# Reading the interface of a minibinder against a Bacillus peptide ABC transporter protein

The target is a peptide ABC transporter ATP-binding protein from Bacillus, or possibly one domain of it: MKQKVQYDYLFEDELSKNVINDLGGQFKLIFDDFDKNGYLTIYQNKKELEMFLGNHVTTTELANEFTSDYFSTNKNYKVTYKSKPSLFNYERPRTVTKVKKGLFLVKQNDLILEFKYVPEIDGFRISEITYLK

The starting design is a 94-residue minibinder: MVEVFKQVLRRKEEVVERAAARSGLDFYDRLVLKHDFRKAAIEAFREYLPEARAEGADDSEEDIEEARRVLREKLSRLYDLFEEAVRRVRRRRQ

Folding the sequences together gives this model.
């Protein structure tokens, strides 16, 4: 009988500096990606931006929420931002707090990034962004 | 065996990180390629572990060293694919 041993989540308690910087840093890069007219240059539309975020940076829910909250599409299908939030700066200090297994908070100034372990990829994604004022 | 895989992966990812930094690719492409490498490495381990256990492997020193050797070889081949992917993406950006 091939009895399955319980499948261990390999990296549930290992939120590395590189993961924090790579994922947290994407938000600044997105806002640096607008041309002089305020239009997004790398992504053709808001859906492509949302899909990139949800596939590589955030949970699906946050990707949808973030793109809806901060971006719009004009009549020519160009993407522009409605407002620019406070952005994580990977070159500056931050505080990392483990809330529980698979859940970390990364605080920088008035910004809190929640990192949640996602079993399907055996890795972390940003699941929530909170602005403290 | 899980801990041996984590050690092997951690060391290989240091190499991947340096290669990505030197690649000339933008940050978006580097993130995607690093994620693909890690995903493939984890999938290779998830395939390896049940097969090794079915053949009687345990956490003895002998079996741990065999696992280390096999996993290093697998991740080395995945690293070659990562380097090939870097070259492919770089050509598309030219």
């Amino acid at each position: 009988m091939k009895q399955k041993v319980q499948y261990d989540y390999l990296f549930e308690d290992e939120l590395s500096k590189n993961v924090i910087n790579d994922l947290g840093g994407q938000f600044k890069l997105i806002f640096d990606d607008f041309d002089k007219n305020g239009y997004l240059t790398i992504y053709q539309n808001k859906k492509e931006l949302e899909m990139f975020l949800g596939n590589h940076v955030t949970t699906t829910e946050l990707a949808n929420e973030f793109t809806s909250d901060y971006f719009s599409t004009n009549k020519n299908y160009k993407v522009t931002y409605k407002s620019k939030p406070s952005l994580f700066n990977y070159e500056r200090p931050r505080t990392v707090t483990k809330v529980k297994k698979g859940l970390f908070l990364v605080k920088q100034n008035d910004l809190i990034l929640e990192f949640k372990y996602v079993p399907e990829i055996d890795g972390f994604r940003i699941s929530e962004i909170t602005y403290l004022k | 065996m899980v801990e041996v895989f984590k050690q092997v992966l951690r060391r290989k990812e240091e190499v991947v990180e340096r290669a990505a930094a030197r690649s000339g690719l933008d940050f978006y492409d580097r993130l995607v390629l690093k994620h693909d490498f890690r995903k493939a490495a984890i999938e290779a381990f998830r395939e390896y572990l049940p097969e090794a256990r079915a053949e009687g492997a345990d956490d003895s020193e002998e079996d741990i060293e065999e696992a280390r050797r096999v996993l290093r070889e697998k991740l080395s081949r995945l690293y070659d694919l990562f380097e090939e992917a870097v070259r492919r993406v770089r050509r598309r950006r030219q």

The binder meets the target with two helices. Helix 1 lies along target Leu10, Phe11 and Glu14. Helix 2 begins near target Gln26, Leu29, Ile42, Tyr43 and Phe52, passes Asp22 and His56, and reaches Tyr7 and Asp122.

Each mutant is made from the working design, the best binder so far, and compared with it. All structures and binding effects here are computed, and it would take experiments to confirm them.

## 1. L9F+F45W

What happens when L9F+F45W enlarges a hydrophobic side chain on each helix?

Prediction: The mutant ranks far lower. Binder Leu9 rests against target Phe11, and binder Phe45 against target Leu10. The larger rings may crowd this patch, though the mutant has no reliable pose to confirm it.

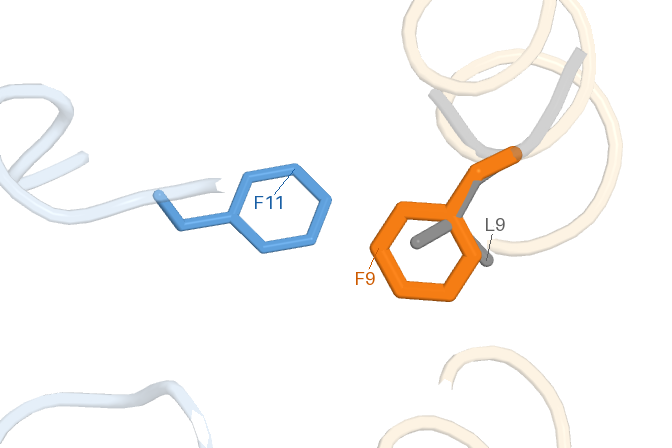
L9F overlaid on the earlier pose near target Phe11, with the old side chain gray, the new one orange and target residues blue. Throughout, dashed lines are the polar contacts of just the one model drawn; the description keeps to bonds found in a majority of the models.

## 2. R10L+K34H

How does the binder fare when R10L+K34H replaces two positive residues?

Prediction: Predicted affinity decreases sharply. Binder Arg10 only grazes target Glu14, but Lys34 on helix 2 forms a salt bridge with target Asp22. The new contacts are uncertain; histidine, shorter and mostly neutral, probably cannot keep that bridge.

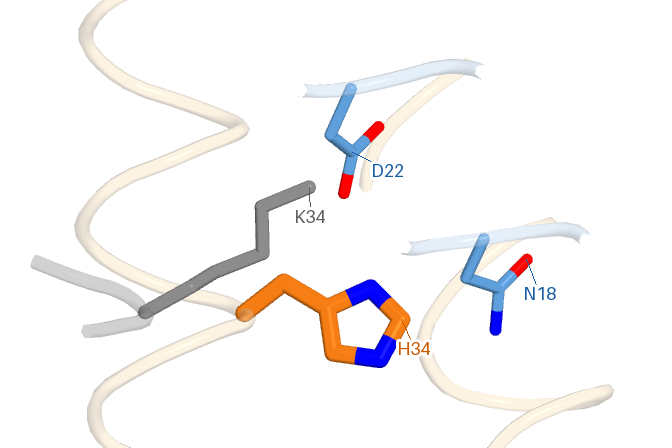
K34H beside target Asn18 and Asp22.

## 3. E17I+F27W

Does E17I+F27W, with one mutation on each helix, help or hurt?

Prediction: It is expected to hurt. Binder Glu17 sits near the like charge of target Asp22, while binder Phe27 lies against target Asp22, Gln26 and Leu29. Any relief from removing the charge seems outweighed, but the mutant cannot be placed confidently and either mutation could be responsible.

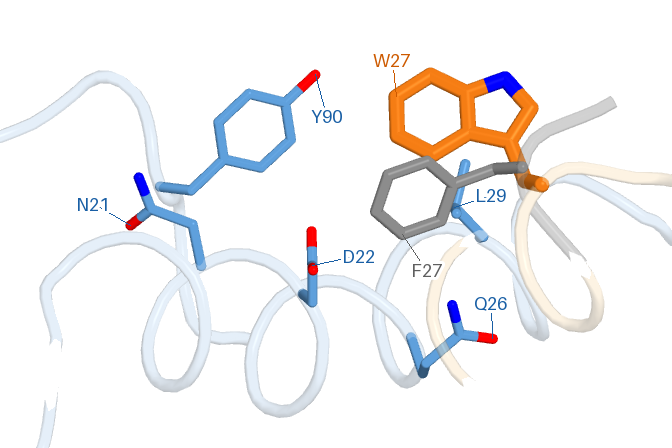
F27W on the earlier pose, among target Asp22, Gln26, Leu29 and Tyr90.

## 4. Y28F+H35Y

What follows when Y28F+H35Y alters two rings on helix 2?

Prediction: This pair ranks much lower. Binder Tyr28 hydrogen-bonds to the backbone of target Leu29 and Ile30 and nestles among Leu29, Ile42, Tyr43 and Phe52; binder His35 touches target His56. No dependable pose emerges. Phenylalanine lacks the bonding hydroxyl, and tyrosine may be too bulky at 35.

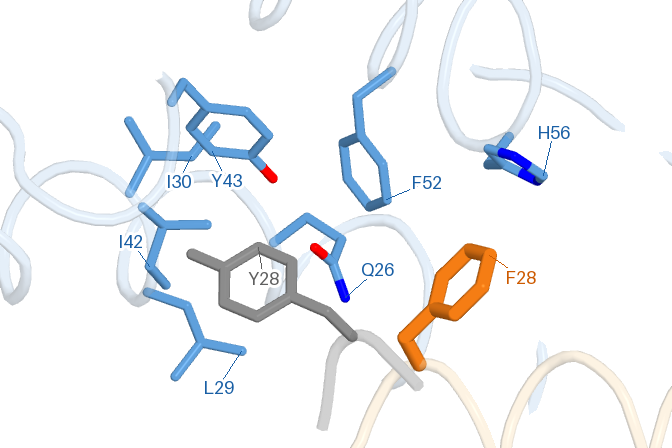
Y28F among target Leu29, Ile30, Ile42, Tyr43 and Phe52.

## 5. Y28N+R46Y

Where does Y28N+R46Y rank, with a tyrosine removed at one end of helix 2 and added toward the other?

Prediction: It ranks higher and becomes the working design. Binder Asn28 keeps only target Phe52 of the tyrosine's partners, and binder Val32 now touches that ring too. Binder Tyr46 trades arginine's salt bridge with target Asp122 for a hydrogen bond, stays against target Tyr7 and also reaches Leu10. The added packing may offset the losses at 28, but neither mutation can be credited alone.

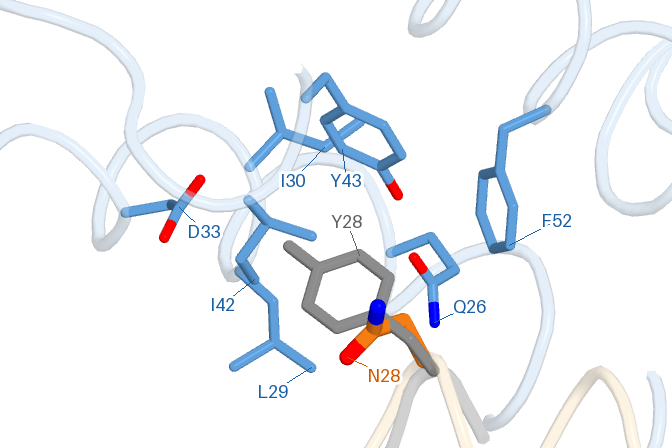
Y28N with target Leu29, Ile30, Ile42, Tyr43 and Phe52.

## 6. N28R

What does N28R, a longer and charged side chain, do by itself?

Prediction: A large decrease in predicted affinity follows. Binder Asn28 sits against target Phe52, whereas the arginine mutant has no trustworthy placement. Arginine appears unsuited to this version of the binder, for reasons the contacts do not reveal.

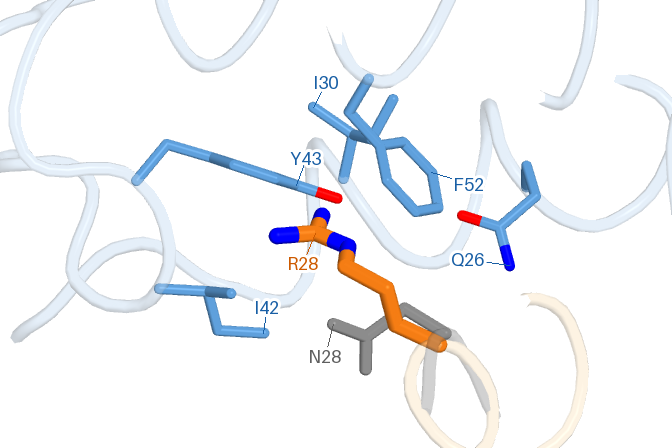
N28R superimposed on the earlier pose near target Ile42, Tyr43 and Phe52.

## 7. R10E+L31K

How do the new charges of R10E+L31K affect the design?

Prediction: They are expected to hurt badly. In the working design, binder Arg10 forms a salt bridge with target Glu14, and binder Leu31 fits against target Asp22, Gln26 and His56. The mutant's geometry is unresolved, but glutamate could repel Glu14, and partly burying a lysine could be costly.

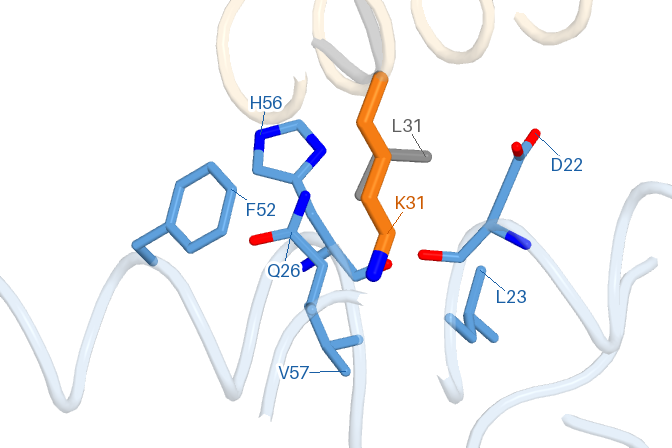
L31K on the earlier pose, near target Asp22, Leu23, Gln26 and His56.

## 8. E17Y+I42P

What comes of E17Y+I42P, which places tyrosine in helix 1 and proline in helix 2?

Prediction: The mutant falls far down the ranking. Binder Glu17 neighbors target Asp22, and binder Ile42 contacts target Phe11 and Asp122. Proline lacks the backbone hydrogen that helical bonding needs, so a distorted helix 2 is plausible, although no clear pose shows it.

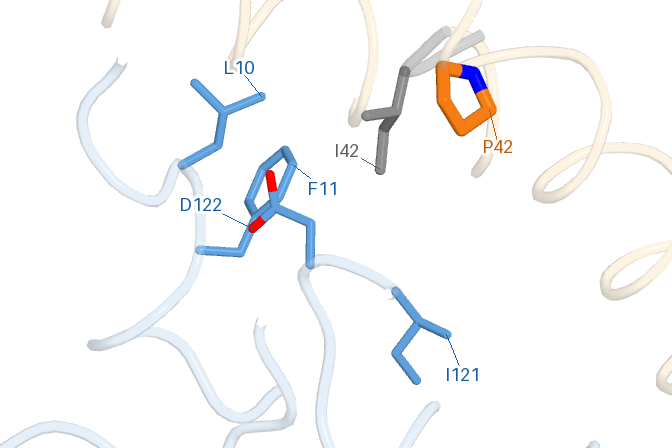
I42P in the binder, overlaid on the earlier pose beside target Leu10, Phe11, Ile121 and Asp122.

## 9. E17R

Which way does the charge reversal E17R move the design?

Prediction: Predicted affinity decreases steeply. With binder Glu17 close to target Asp22, a positive residue looks attractive on paper, yet the mutant yields no convincing complex. The contacts do not explain this, and a single charge pair is evidently a poor guide here.

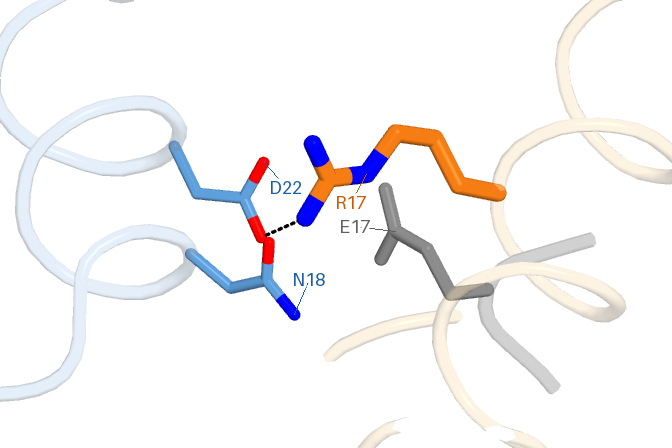
E17R near target Asn18 and Asp22.

## 10. F27L+R38K

What is the effect of F27L+R38K, two conservative mutations on helix 2?

Prediction: Together they rank far lower. Binder Phe27 covers target Asp22, Gly25, Gln26 and Leu29, and binder Arg38 lies against target Phe11. Both mutations remove a flat group that may aid packing, but with the new contacts unknown, this mutant cannot separate them.

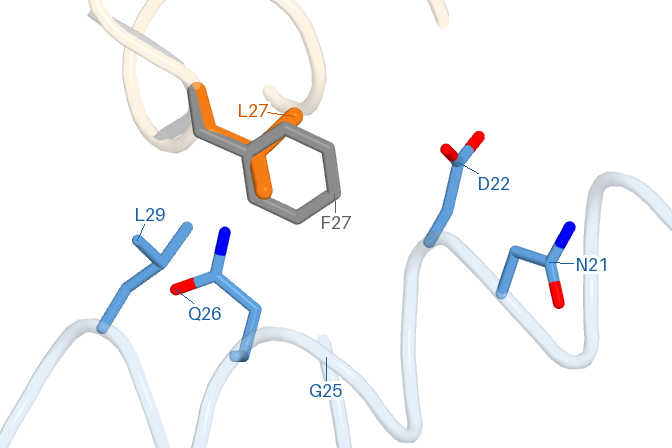
F27L laid onto the earlier pose by target Asp22, Gly25, Gln26 and Leu29.

## 11. V2I+H35Y

How does the interface respond to the larger side chains of V2I+H35Y?

Prediction: The pair is expected to hurt considerably. Binder Val2 touches target Leu10, and binder His35 both contacts and hydrogen-bonds to target His56 in the working design. The mutant's pose is uncertain. H35Y also appears in mutant 4, which casts suspicion on it without isolating it.

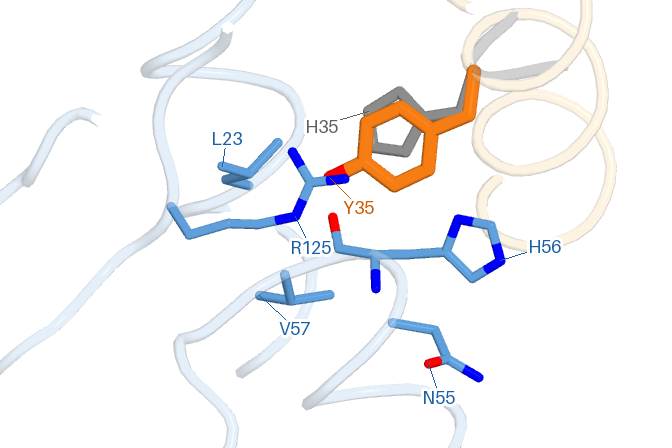
H35Y on the earlier pose, near target Leu23, His56 and Arg125.

## 12. H35N

What about H35N alone, which puts a small polar residue at the same position?

Prediction: Predicted affinity decreases greatly. Asparagine can form hydrogen bonds, but it may be too short to reach target His56 as binder His35 does. That remains an inference, since no bound arrangement is reliably modelled.

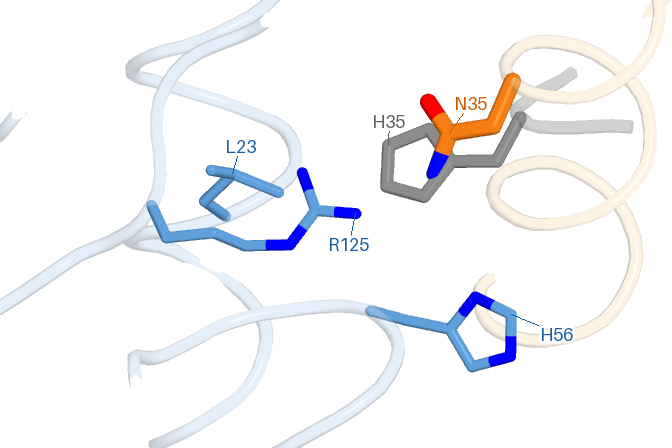
H35N beside target Leu23, His56 and Arg125.

## 13. F27L

How does F27L do on its own?

Prediction: Predicted affinity increases, and F27L joins the working design. Binder Leu27 gives up the ring's packing on target Asp22, Gly25, Gln26 and Leu29, while its backbone gains a hydrogen bond to Gln26, perhaps because the helix settles differently. Mutant 10 differs from this one only by R38K, which points to the loss of binder Arg38 as the problem there.

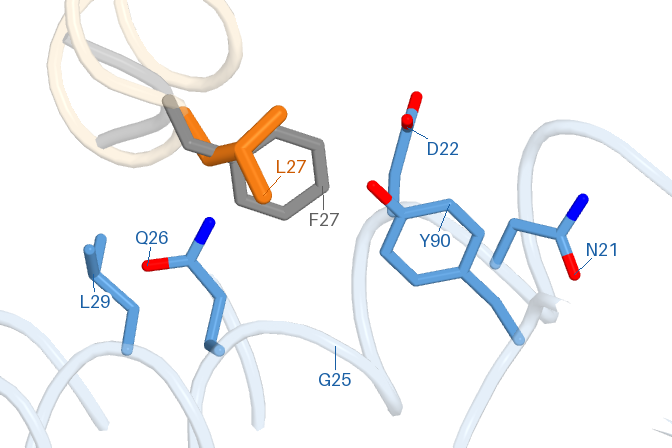
F27L among target Asp22, Gly25, Gln26, Leu29 and Tyr90.

## 14. K6W+L31Y

What happens when K6W+L31Y adds an aromatic ring to each helix?

Prediction: The result ranks much lower. Binder Lys6 hydrogen-bonds to the backbone of target Leu10 and lies along Leu10 and Phe11; binder Leu31 now sits among target Leu23, Gln26 and His56. Neither ring can be positioned with confidence, but tryptophan may forfeit the bond and tyrosine may overfill leucine's space.

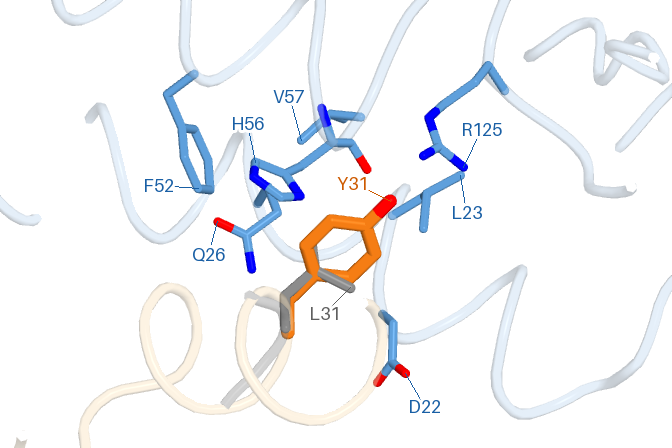
L31Y overlaid on the earlier pose among target Leu23, Gln26, Phe52 and His56.

## 15. E17I+H35F

Is E17I+H35F, which makes two polar positions hydrophobic, a gain or a loss?

Prediction: It is expected to hurt substantially. Isoleucine removes the binder's charge near target Asp22, while phenylalanine cannot reproduce the hydrogen bond from binder His35 to target His56. Losing that bond is a reasonable explanation, though the pose is unsettled and E17I may contribute.

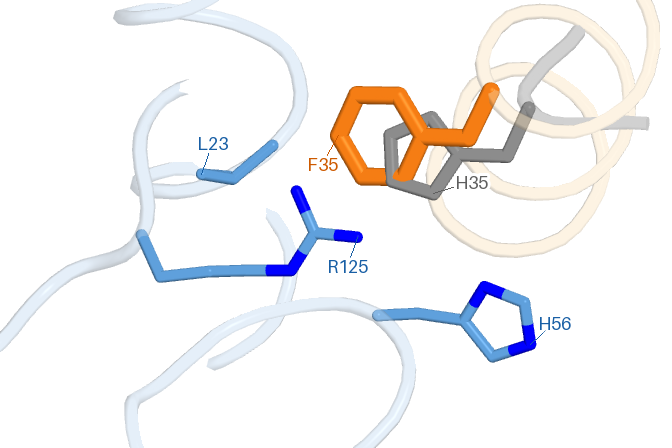
H35F on the earlier pose beside target Leu23, His56 and Arg125.

## 16. N28R+Y46R

Where does N28R+Y46R rank, with two more arginines on helix 2?

Prediction: It ranks higher, and both mutations carry forward. Binder Asn28 touches target Leu29 and Phe52; Arg28 instead extends along target Ile42, Tyr43 and Phe52 and hydrogen-bonds to Tyr43. Binder Arg46 stays against target Tyr7, bonds to its backbone, and replaces tyrosine's hydrogen bond to target Asp122 with salt bridges to Asp8 and Asp122. Binder positions 5 and 46 both lose contact with target Leu10.

N28R alone ranks far lower in mutant 6, so its value seems to depend on the binder having Leu27, Arg46 or both.

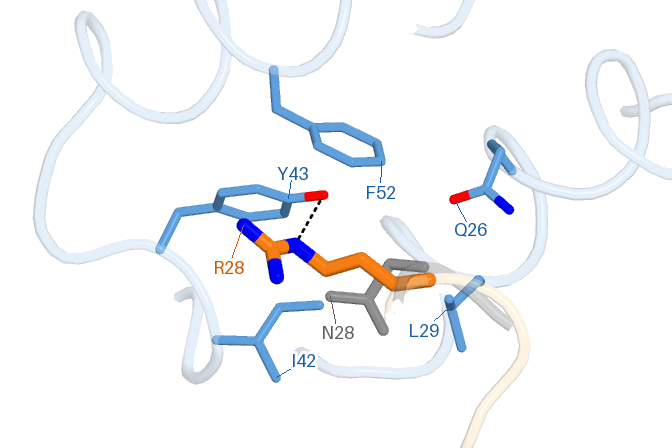
N28R among target Gln26, Leu29, Ile42, Tyr43 and Phe52.

## 17. K6R+R46D

What does K6R+R46D do by keeping one charge and reversing another?

Prediction: Predicted affinity decreases markedly. Aspartate at binder position 46 would probably repel target Asp8 and Asp122, the salt-bridge partners of Arg46. K6R might also disturb the bond to the backbone of target Leu10, but there is no credible pose against which to check either idea.

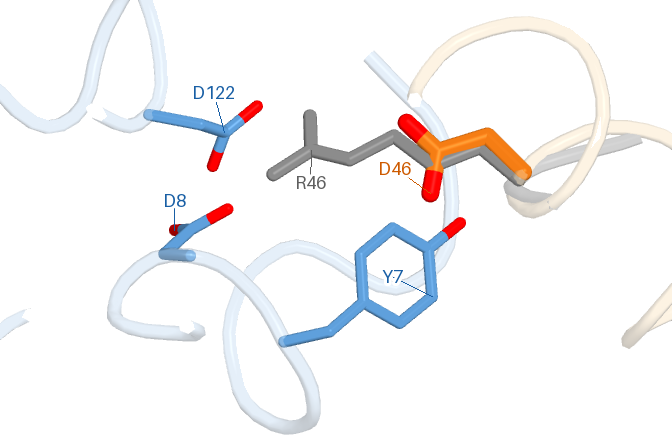
R46D superimposed on the earlier pose near target Tyr7, Asp8 and Asp122.

## 18. L27Y+L31W

How does L27Y+L31W fare, with aromatic residues one helical turn apart?

Prediction: It ranks far below the working design. Binder Leu27 touches target Gly25 and bonds through its backbone to Gln26, while binder Leu31 tucks against target Leu23, Gln26 and His56. The new contacts are undetermined, but as in mutant 14, a large ring at 31 may not fit.

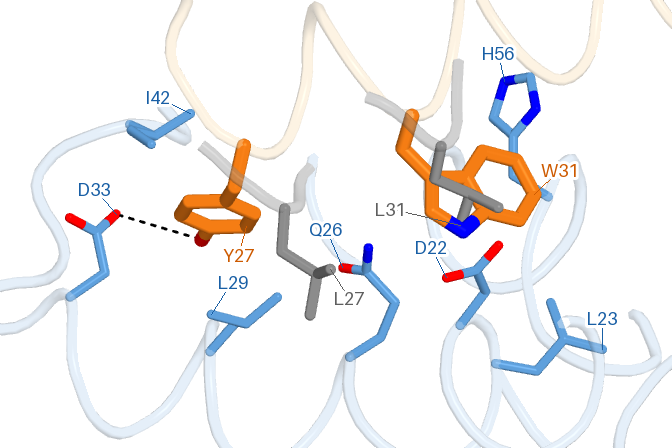
L27Y+L31W with target Asp22, Leu23, Gln26, Leu29 and His56.

## 19. L27F+H35Q

What happens when L27F+H35Q restores phenylalanine at 27 and places glutamine at 35?

Prediction: The pair is expected to help and becomes the working design. Binder Phe27 keeps leucine's backbone bond to target Gln26 and its contact with Gly25, adding packing on target Asp22, Gln26 and Tyr90. Binder Gln35 retains histidine's interactions with target His56 and also bonds to its backbone, while binder Arg38 loses a bond to the backbone of target Asp122. Glutamine may offer the reach that asparagine lacks, though the two mutations' shares cannot be separated.

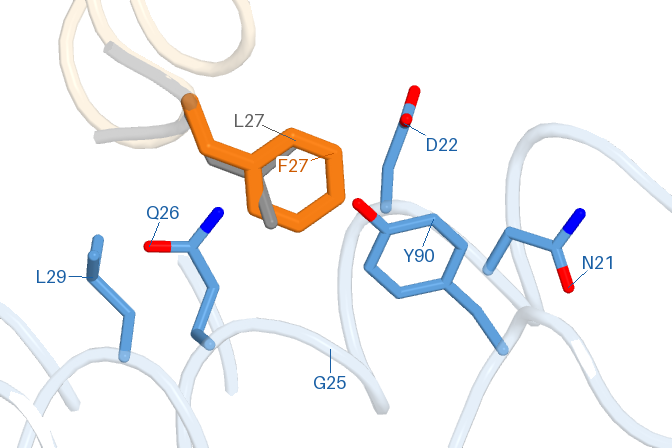
L27F among target Asp22, Gly25, Gln26, Leu29 and Tyr90.

## What this target wants from a binder

The best design overall is mutant 19: MVEVFKQVLRRKEEVVERAAARSGLDFRDRLVLKQDFRKAAIEAFREYLPEARAEGADDSEEDIEEARRVLREKLSRLYDLFEEAVRRVRRRRQ

It ranks far higher than the start and has a confidently modelled interface. Because positions 27 and 46 return to their starting residues, the net change is Y28R+H35Q.

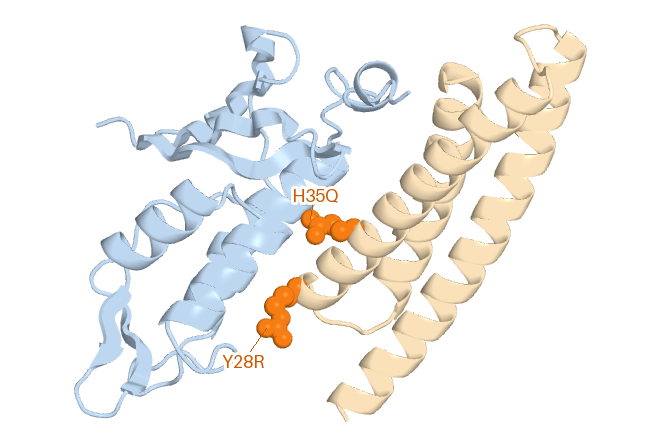
The whole final complex, with the target pale blue, the binder pale orange and the side chains of Y28R+H35Q as orange spheres.

Around target Leu10 and Phe11, the predictions favor packing from binder Val2, Phe5, Leu9, Ile42 and Phe45, with Lys6 bonding to the target backbone and arginine rather than lysine at 38. They also favor positive side chains facing the target's acids: binder Lys6 at Glu14, Lys34 at Asp22 and Arg46 at Asp122.

Along the first half of helix 2, the preferred combination is phenylalanine at 27, where leucine also serves, leucine at 31, and a polar residue at 35 long enough to bond with target His56, as glutamine does. Binder Arg28 can lie across target Ile42, Tyr43 and Phe52, but its predicted value depends on the rest of the design.

The predictions disfavor asparagine at binder position 35 and arginine at 17, each tested alone. On the weaker evidence of paired mutations, they also argue against tyrosine or phenylalanine at 35, large rings or lysine at 31, extra bulk at 9 and 45, histidine at 34, proline at 42, and acidic residues at 10 or 46.